Engineer: The starting design is a 92-residue minibinder against a DUF4351 domain-containing protein from Leptolyngbya sp. NIES-2104.

The target sequence is: MLGLDFNQEPRAIREAKEEGREEGREVEAIAFVTRLLDRRLGQELSESLRSRLSTLPLPLLEDLGEALLDFTTVSDLEQWLAEHS

The binder sequence is: MKLLKKIKKKAKKKLKFLLAIAFGGKEKAATEFFKLLIPSIGDDFDFDKFSTKASSFFKKNGYSPYRYEFFKSVSKRFFKREIKKAKKKLKQ

Co-folded model of the target and the binder:
């Protein structure tokens, strides 16, 4: 018998739904920060910087969202990442 | 008090930029939202009142709740920082 009953949400499915919500928050945060940086710095970020951003946990993405409002160059972003990685 | 006005002016510019990105570059929506929120940034700023207006506006415009959650977190950090700076300068 398969372990997935229609009238019961297995713990594994509930946990997958919660993981999906967390991934959605991270995906939106990365997209939001990337848009902010592209507009703030006037250029697209390198693949290396985009990869670094995608590894940041949500709290750091939120910190970066605040800090980037003061950035003027891509060097400011690189310094920030070095101090917070 | 002129220093506080100058700090508030800089904060308004940064908030306007954040709002423009939050609305996907839709300048009309960002401008409308900015006008609704500016009175909330006054001398007795109340972040809960600010965030309630923001939540209603994001819902009204059909944006993702995740976009609102991120905007709320960033703006809370930003305002906490700006208020702290302003309080320090008033004490000196």
């Amino acid at each position: 018998m398969l372990g997935l009953d229609f009238n019961q949400e297995p713990r594994a499915i509930r946990e997958a739904k919660e993981e999906g919500r967390e991934e959605g928050r991270e995906v939106e945060a990365i997209a939001f920060v990337t848009r902010l940086l592209d507009r703030r710095l006037g250029q697209e970020l390198s693949e290396s910087l985009r990869s670094r951003l995608s590894t940041l946990p949500l709290p750091l993405l939120e910190d970066l969202g605040e800090a980037l409002l003061d950035f003027t160059t891509v060097s400011d972003l690189e310094q920030w990442l070095a101090e917070h990685s | 008090m002129k220093l506080l006005k100058k700090i508030k002016k800089k904060a308004k510019k940064k908030l306007k930029f954040l709002l423009a990105i939050a609305f996907g570059g839709k300048e009309k929506a960002a401008t409308e939202f900015f006008k609704l929120l500016i009175p909330s940034i006054g001398d007795d700023f109340d972040f809960d009142k600010f965030s309630t207006k923001a939540s209603s506006f994001f819902k009204k415009n059909g944006y993702s709740p995740y976009r609102y959650e991120f905007f709320k977190s960033v703006s809370k950090r930003f305002f906490k920082r700006e208020i702290k700076k302003a309080k320090k300068k008033l004490k000196q």

How does it sit?

Analyst: Every structure and outcome here is a computed prediction, with no binding measurement behind it. The binder lays helices 1 and 4 against a helical face of the target. From helix 1, F17, L18, I21 and A22 cover a patch around target F32, L36 and L69. From helix 4, F70 nestles among target A29, F32, V33, L61 and E62, while Y66 lies along target R21 to E28. Salt bridges flank these contacts: binder R67 to target E28, E69 to target R25, R77 to target E62 and D63, R81 to target E66 and D70, and K14 to target D70.

Engineer: What happens with F17Q+I21L+R81H?

Analyst: This variant ranks far lower than the starting design, and no reliable pose emerges. Binder F17 originally lies against target L36, R39, R40 and L69, with I21 beside target F32, R35, L36 and R39. Losing the ring, reshaping its neighbor and removing the charge of R81 could each hurt, but their effects cannot be separated.

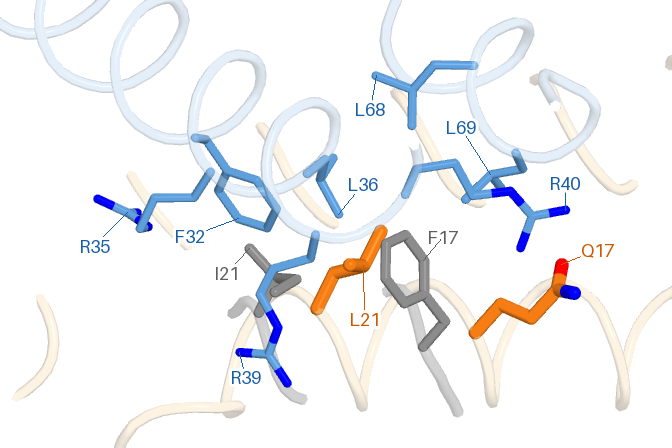
F17Q and I21L laid onto the earlier pose near target F32, L36, R39 and L69, with old side chains gray, new ones orange and target residues blue. In every panel, a dashed line is a polar contact in that particular model; a bond that most other predictions lack is treated as absent in the text.

Engineer: And Y66D, in helix 4?

Analyst: The modelled interface deteriorates. Tyrosine spans target R21, G24, R25 and E28, whereas aspartate reaches only R25 and E28, and binder E69 loses its salt bridge to target R25. A short acid probably covers too little of this helix.

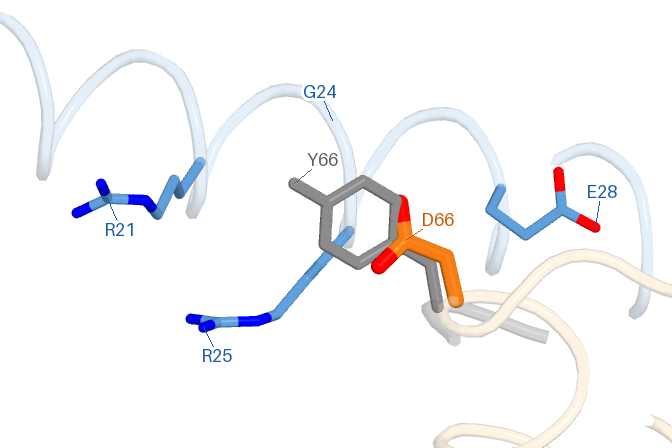
Y66D beside target R21, G24, R25 and E28.

Engineer: How does F17A+A22D+R67P fare?

Analyst: Predicted binding is greatly reduced, and the binder has no dependable placement. Alanine removes the ring at position 17, aspartate puts a charge where A22 meets target F32, and proline gives up the salt bridge to target E28 while possibly distorting helix 4. Any of these could contribute.

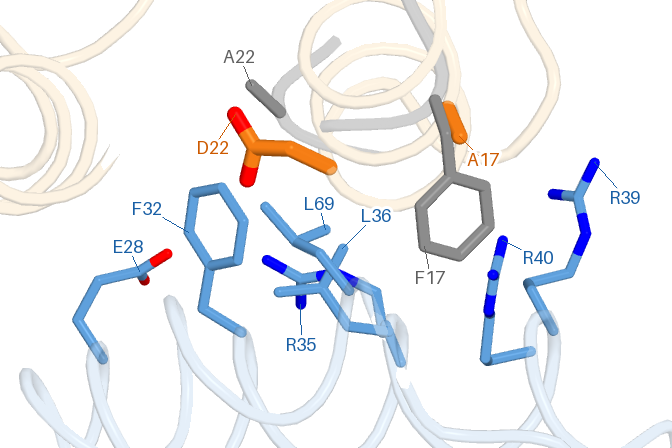
F17A and A22D laid onto the earlier pose near target F32, L36, R39 and L69.

Engineer: What about F70E alone?

Analyst: It ranks far lower, without a trustworthy pose. Binder F70 occupies a largely nonpolar hollow formed by target A29, F32, V33, L61 and E62. Glutamate would bring a negative charge into that hollow, next to another acid, which likely makes it a poor substitute for the ring.

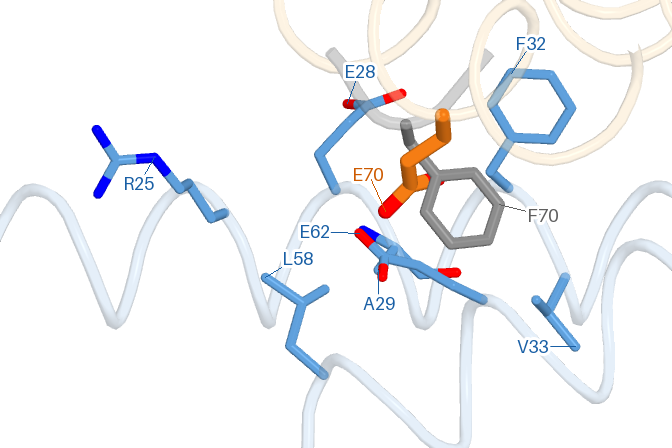
F70E laid onto the earlier pose near target A29, F32, V33 and E62.

Engineer: What does A20S do in helix 1?

Analyst: The modelled interface improves, making this the best design so far. Alanine has no consistent contact with the target, and serine just grazes target R39. A small hydroxyl may suit that polar edge, though so faint a contact hardly explains the gain.

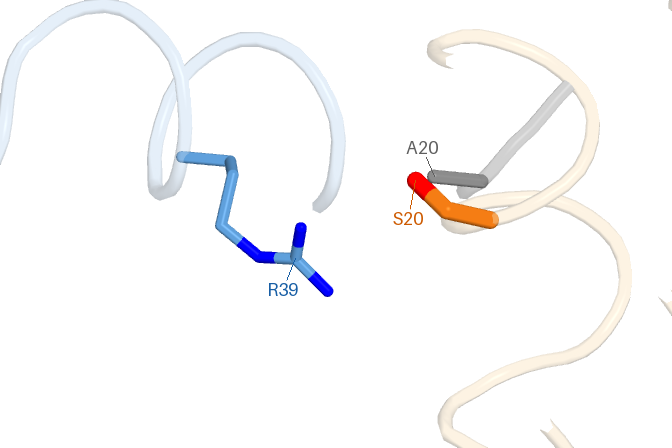
A20S beside target R39.

Engineer: With A20S in place, what about R67N?

Analyst: That ranks lower. Binder R67 rests against target F32 and pairs with target E28, despite lying near the positive target R35. Asparagine retains only F32, and binder F71 loses its own contact with that ring. Binder K14 gains contacts with target L69 and D70, but these apparently do not make up for the lost charge pair.

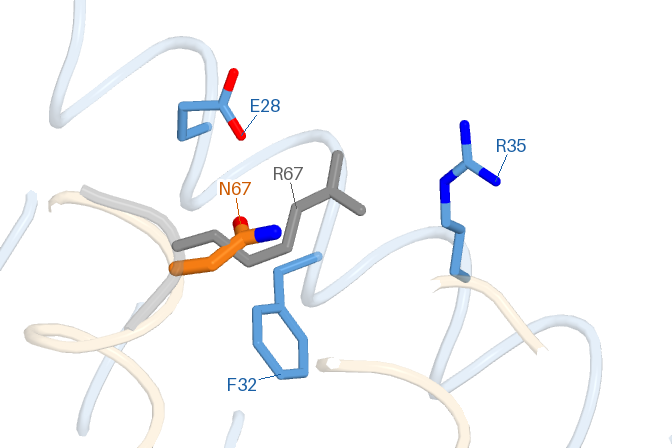
R67N with target E28, F32 and R35.

Engineer: How does Y66Q compare?

Analyst: Predicted binding is reduced. Glutamine keeps target G24, R25 and E28 but misses R21, and the variant falls behind even though binder K14 gains a salt bridge to target D70. Together with the aspartate result, this suggests that the site prefers the reach and broad face of tyrosine.

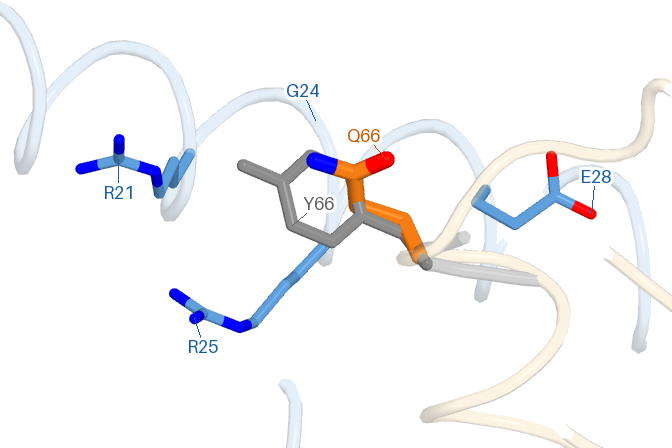
Y66Q along target R21, G24, R25 and E28.

Engineer: And reversing a charge with R67E?

Analyst: The variant ranks far lower, and its placement becomes uncertain. In the earlier pose, glutamate would face target E28, turning an attraction into a repulsion. Any benefit from having target R35 nearby seems insufficient.

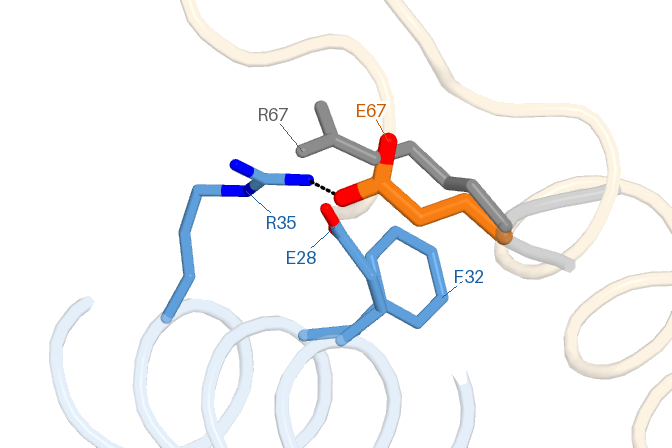
R67E with target E28, F32 and R35.

Engineer: What comes of S20F+E69F+F71R?

Analyst: Predicted binding is sharply reduced, with no convincing pose. The replacements put a bulky ring near target R39, remove the acid that pairs with target R25, and swap a ring touching target F32 for a positive side chain. Their individual shares are unknown.

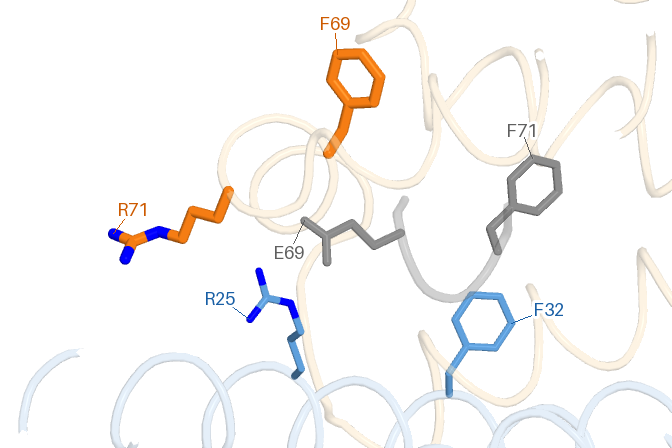
E69F and F71R laid onto the earlier pose near target R25 and F32.

Engineer: What about R81M, farther along helix 4?

Analyst: The modelled interface deteriorates. Arginine forms salt bridges with target E66 and D70, while methionine only brushes E66. Methionine is long too, so the missing positive charge is the likely problem beside these acids.

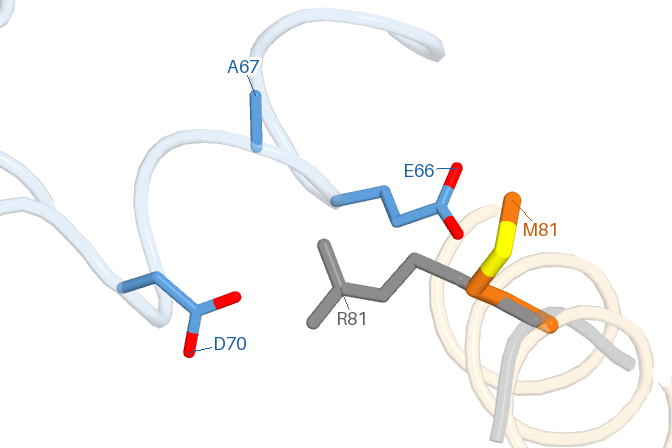
R81M near target E66 and D70.

Engineer: How does F78V do?

Analyst: It ranks higher and joins A20S in the best design so far. Phenylalanine presses against target L69, whereas valine lightly touches L69 and E66. Meanwhile, binder K14 moves away from the like-charged target R40 to meet target L69 and pair with D70, and binder V74 gains target E66, although binder F71 loses target F32. The smaller side chain may let its neighbors settle better, but K14 makes similar gains in lower-ranked variants.

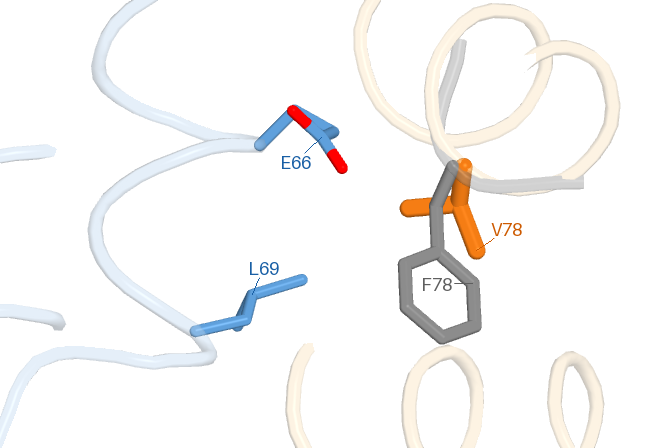
F78V beside target E66 and L69.

Engineer: On that background, what about R67L?

Analyst: Predicted binding is much reduced. Leucine still touches target F32 but cannot form the salt bridge to target E28. Binder V74 also loses target E66, while binder F70 picks up target L58. Nonpolar contact alone appears inadequate at position 67.

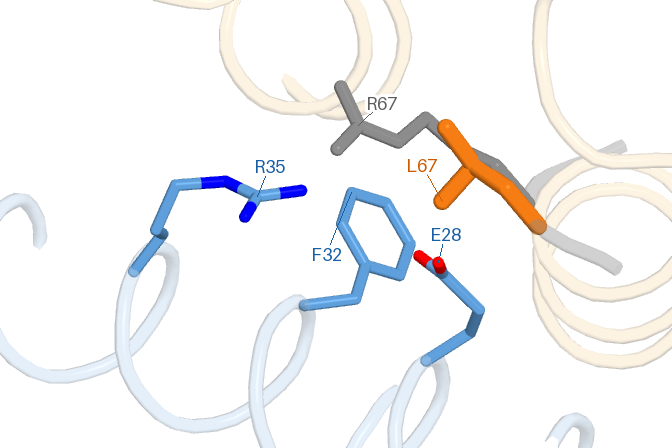
R67L with target E28, F32 and R35.

Engineer: What is the outcome of G24E+N61Y+R77K?

Analyst: The modelled interface improves, and all three replacements are carried into the best design so far. Binder E24, in a loop, skims target R35, where glycine had no regular contact. Position 61, in helix 3, has no lasting target contact before or after. Binder K77 lies against target E62, D63 and E66, keeping the salt bridge to D63 but not the one to E62. These contacts offer no clear explanation, and no single replacement can take the credit.

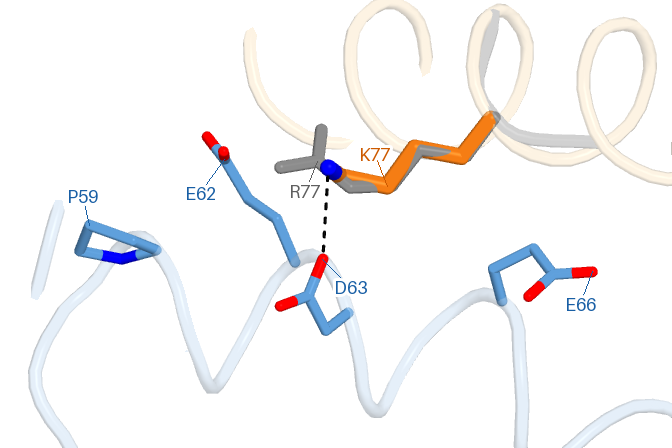
R77K near target E62, D63 and E66.

Engineer: And F70L, which stays hydrophobic?

Analyst: It ranks far lower. Leucine retains target A29 and F32 but no longer reaches V33, L61 or E62. Binder R67 also slips off target F32, and a new salt bridge from binder E24 to target R35 does not rescue the variant. The hollow seems to need the size and shape of the ring as well as its nonpolar character.

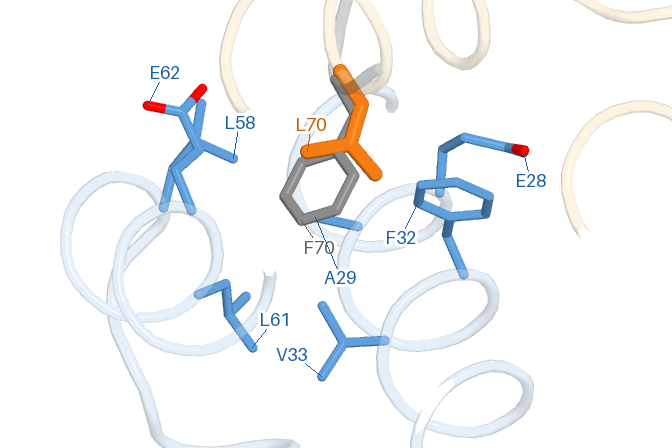
F70L among target A29, F32, V33, L61 and E62.

Engineer: What does F17Y change?

Analyst: Predicted binding is essentially unchanged, so phenylalanine stays. Tyrosine preserves the contacts with target L36, R39 and L69, loses R40, and adds a hydrogen bond to the backbone of target L36. The gain and loss may roughly cancel.

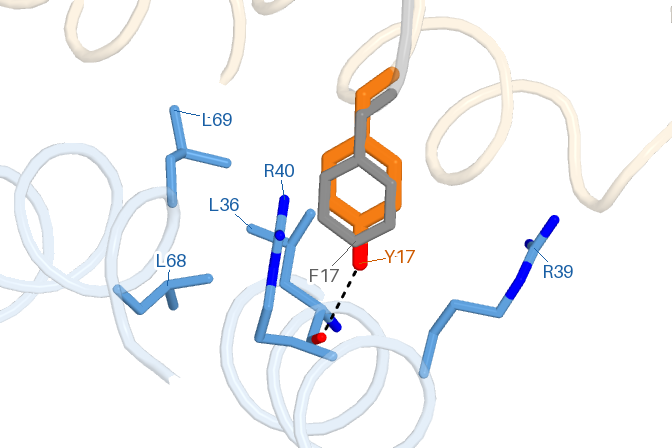
F17Y with target L36, R39, R40 and L69.

Engineer: How about A22I?

Analyst: This one ranks lower. Alanine fits against target F32, yet the larger isoleucine makes no stable target contact. Helix 4 shifts its contacts too: binder Y66 trades target R21 and G24 for A29 and E62, binder R67 packs less against target E28, and binder S64 hydrogen-bonds to that acid. The added bulk probably disturbs a close fit.

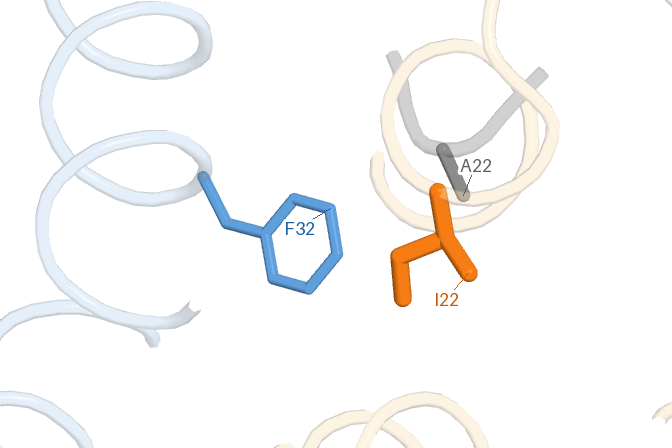
A22I near target F32.

Engineer: What follows from E69N?

Analyst: The modelled interface deteriorates. Binder E69 pairs with target R25, and the shorter, neutral asparagine loses steady contact altogether. Binder E24 gains salt bridges to target R35 and R39, but the variant still trails, suggesting that the pairing with R25 is worth keeping.

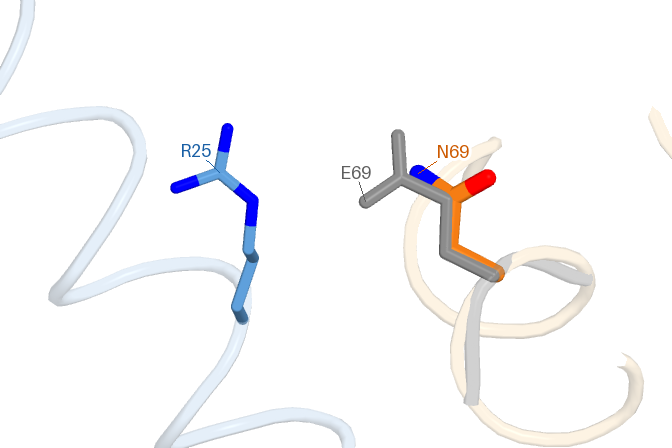
E69N near target R25.

Engineer: And R67M?

Analyst: Predicted binding is strongly reduced. Methionine keeps target F32 but loses target E28, just as asparagine and leucine do. None of the replacements at this position offers a positive charge, which points to the salt bridge as the common loss.

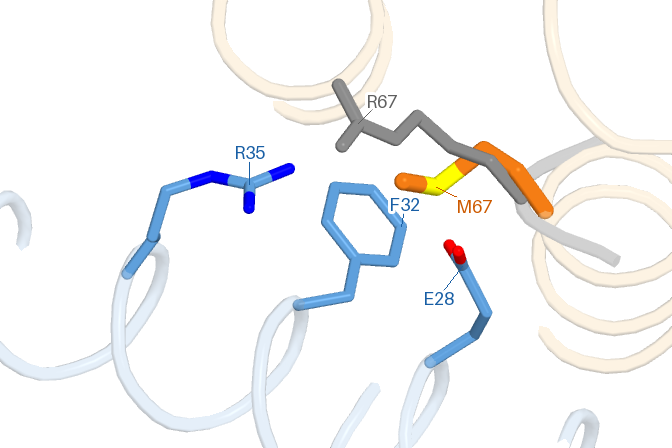
R67M with target E28, F32 and R35.

Engineer: What about K77H?

Analyst: The variant ranks lower. Histidine still meets target D63 and E66, but it loses target E62, and the salt bridge to D63 becomes a hydrogen bond. A shorter, mostly neutral side chain is likely a poorer match for this acidic cluster.

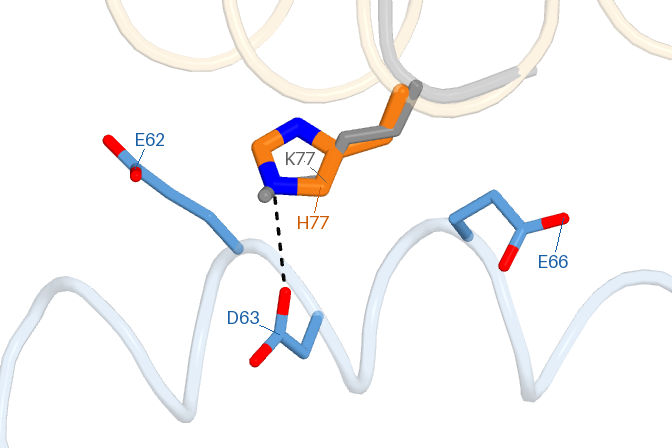
K77H beside target E62, D63 and E66.

Engineer: Which design is best overall?

Analyst: The one carrying A20S+G24E+N61Y+R77K+F78V. It ranks far higher than the start, and its interface is predicted with confidence. The central contacts persist, while binder R81 now pairs with target E66 and binder K85 joins K14 at target D70.

Its sequence is: MKLLKKIKKKAKKKLKFLLSIAFEGKEKAATEFFKLLIPSIGDDFDFDKFSTKASSFFKKYGYSPYRYEFFKSVSKKVFKREIKKAKKKLKQ

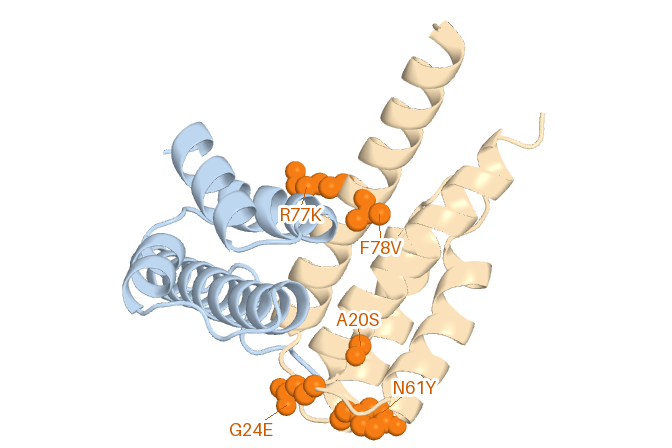
The whole final complex, with the target pale blue, the binder pale orange and the side chains that differ from the start as orange spheres.

Engineer: So what does this target want from a binder?

Analyst: The predictions favor a close nonpolar fit around target F32 and L36, bordered by complementary charges. On the binder, that means phenylalanine at 70 to fill the hollow and tyrosine at 66 to span the target helix. Either phenylalanine or tyrosine serves at 17, with L18 and I21 completing that patch. Small alanine is preferred to isoleucine at 22, valine to phenylalanine at 78, and serine to alanine at 20.

Among the charges, they favor arginine at 67 for target E28, glutamate at 69 for target R25, and long positive side chains at 77 and 81 for the acidic stretch from target E62 to D70. The changes to avoid are shrinking or charging the rings at 66 and 70, crowding position 22, and neutralizing or reversing those charge pairs, even when a new contact appears elsewhere.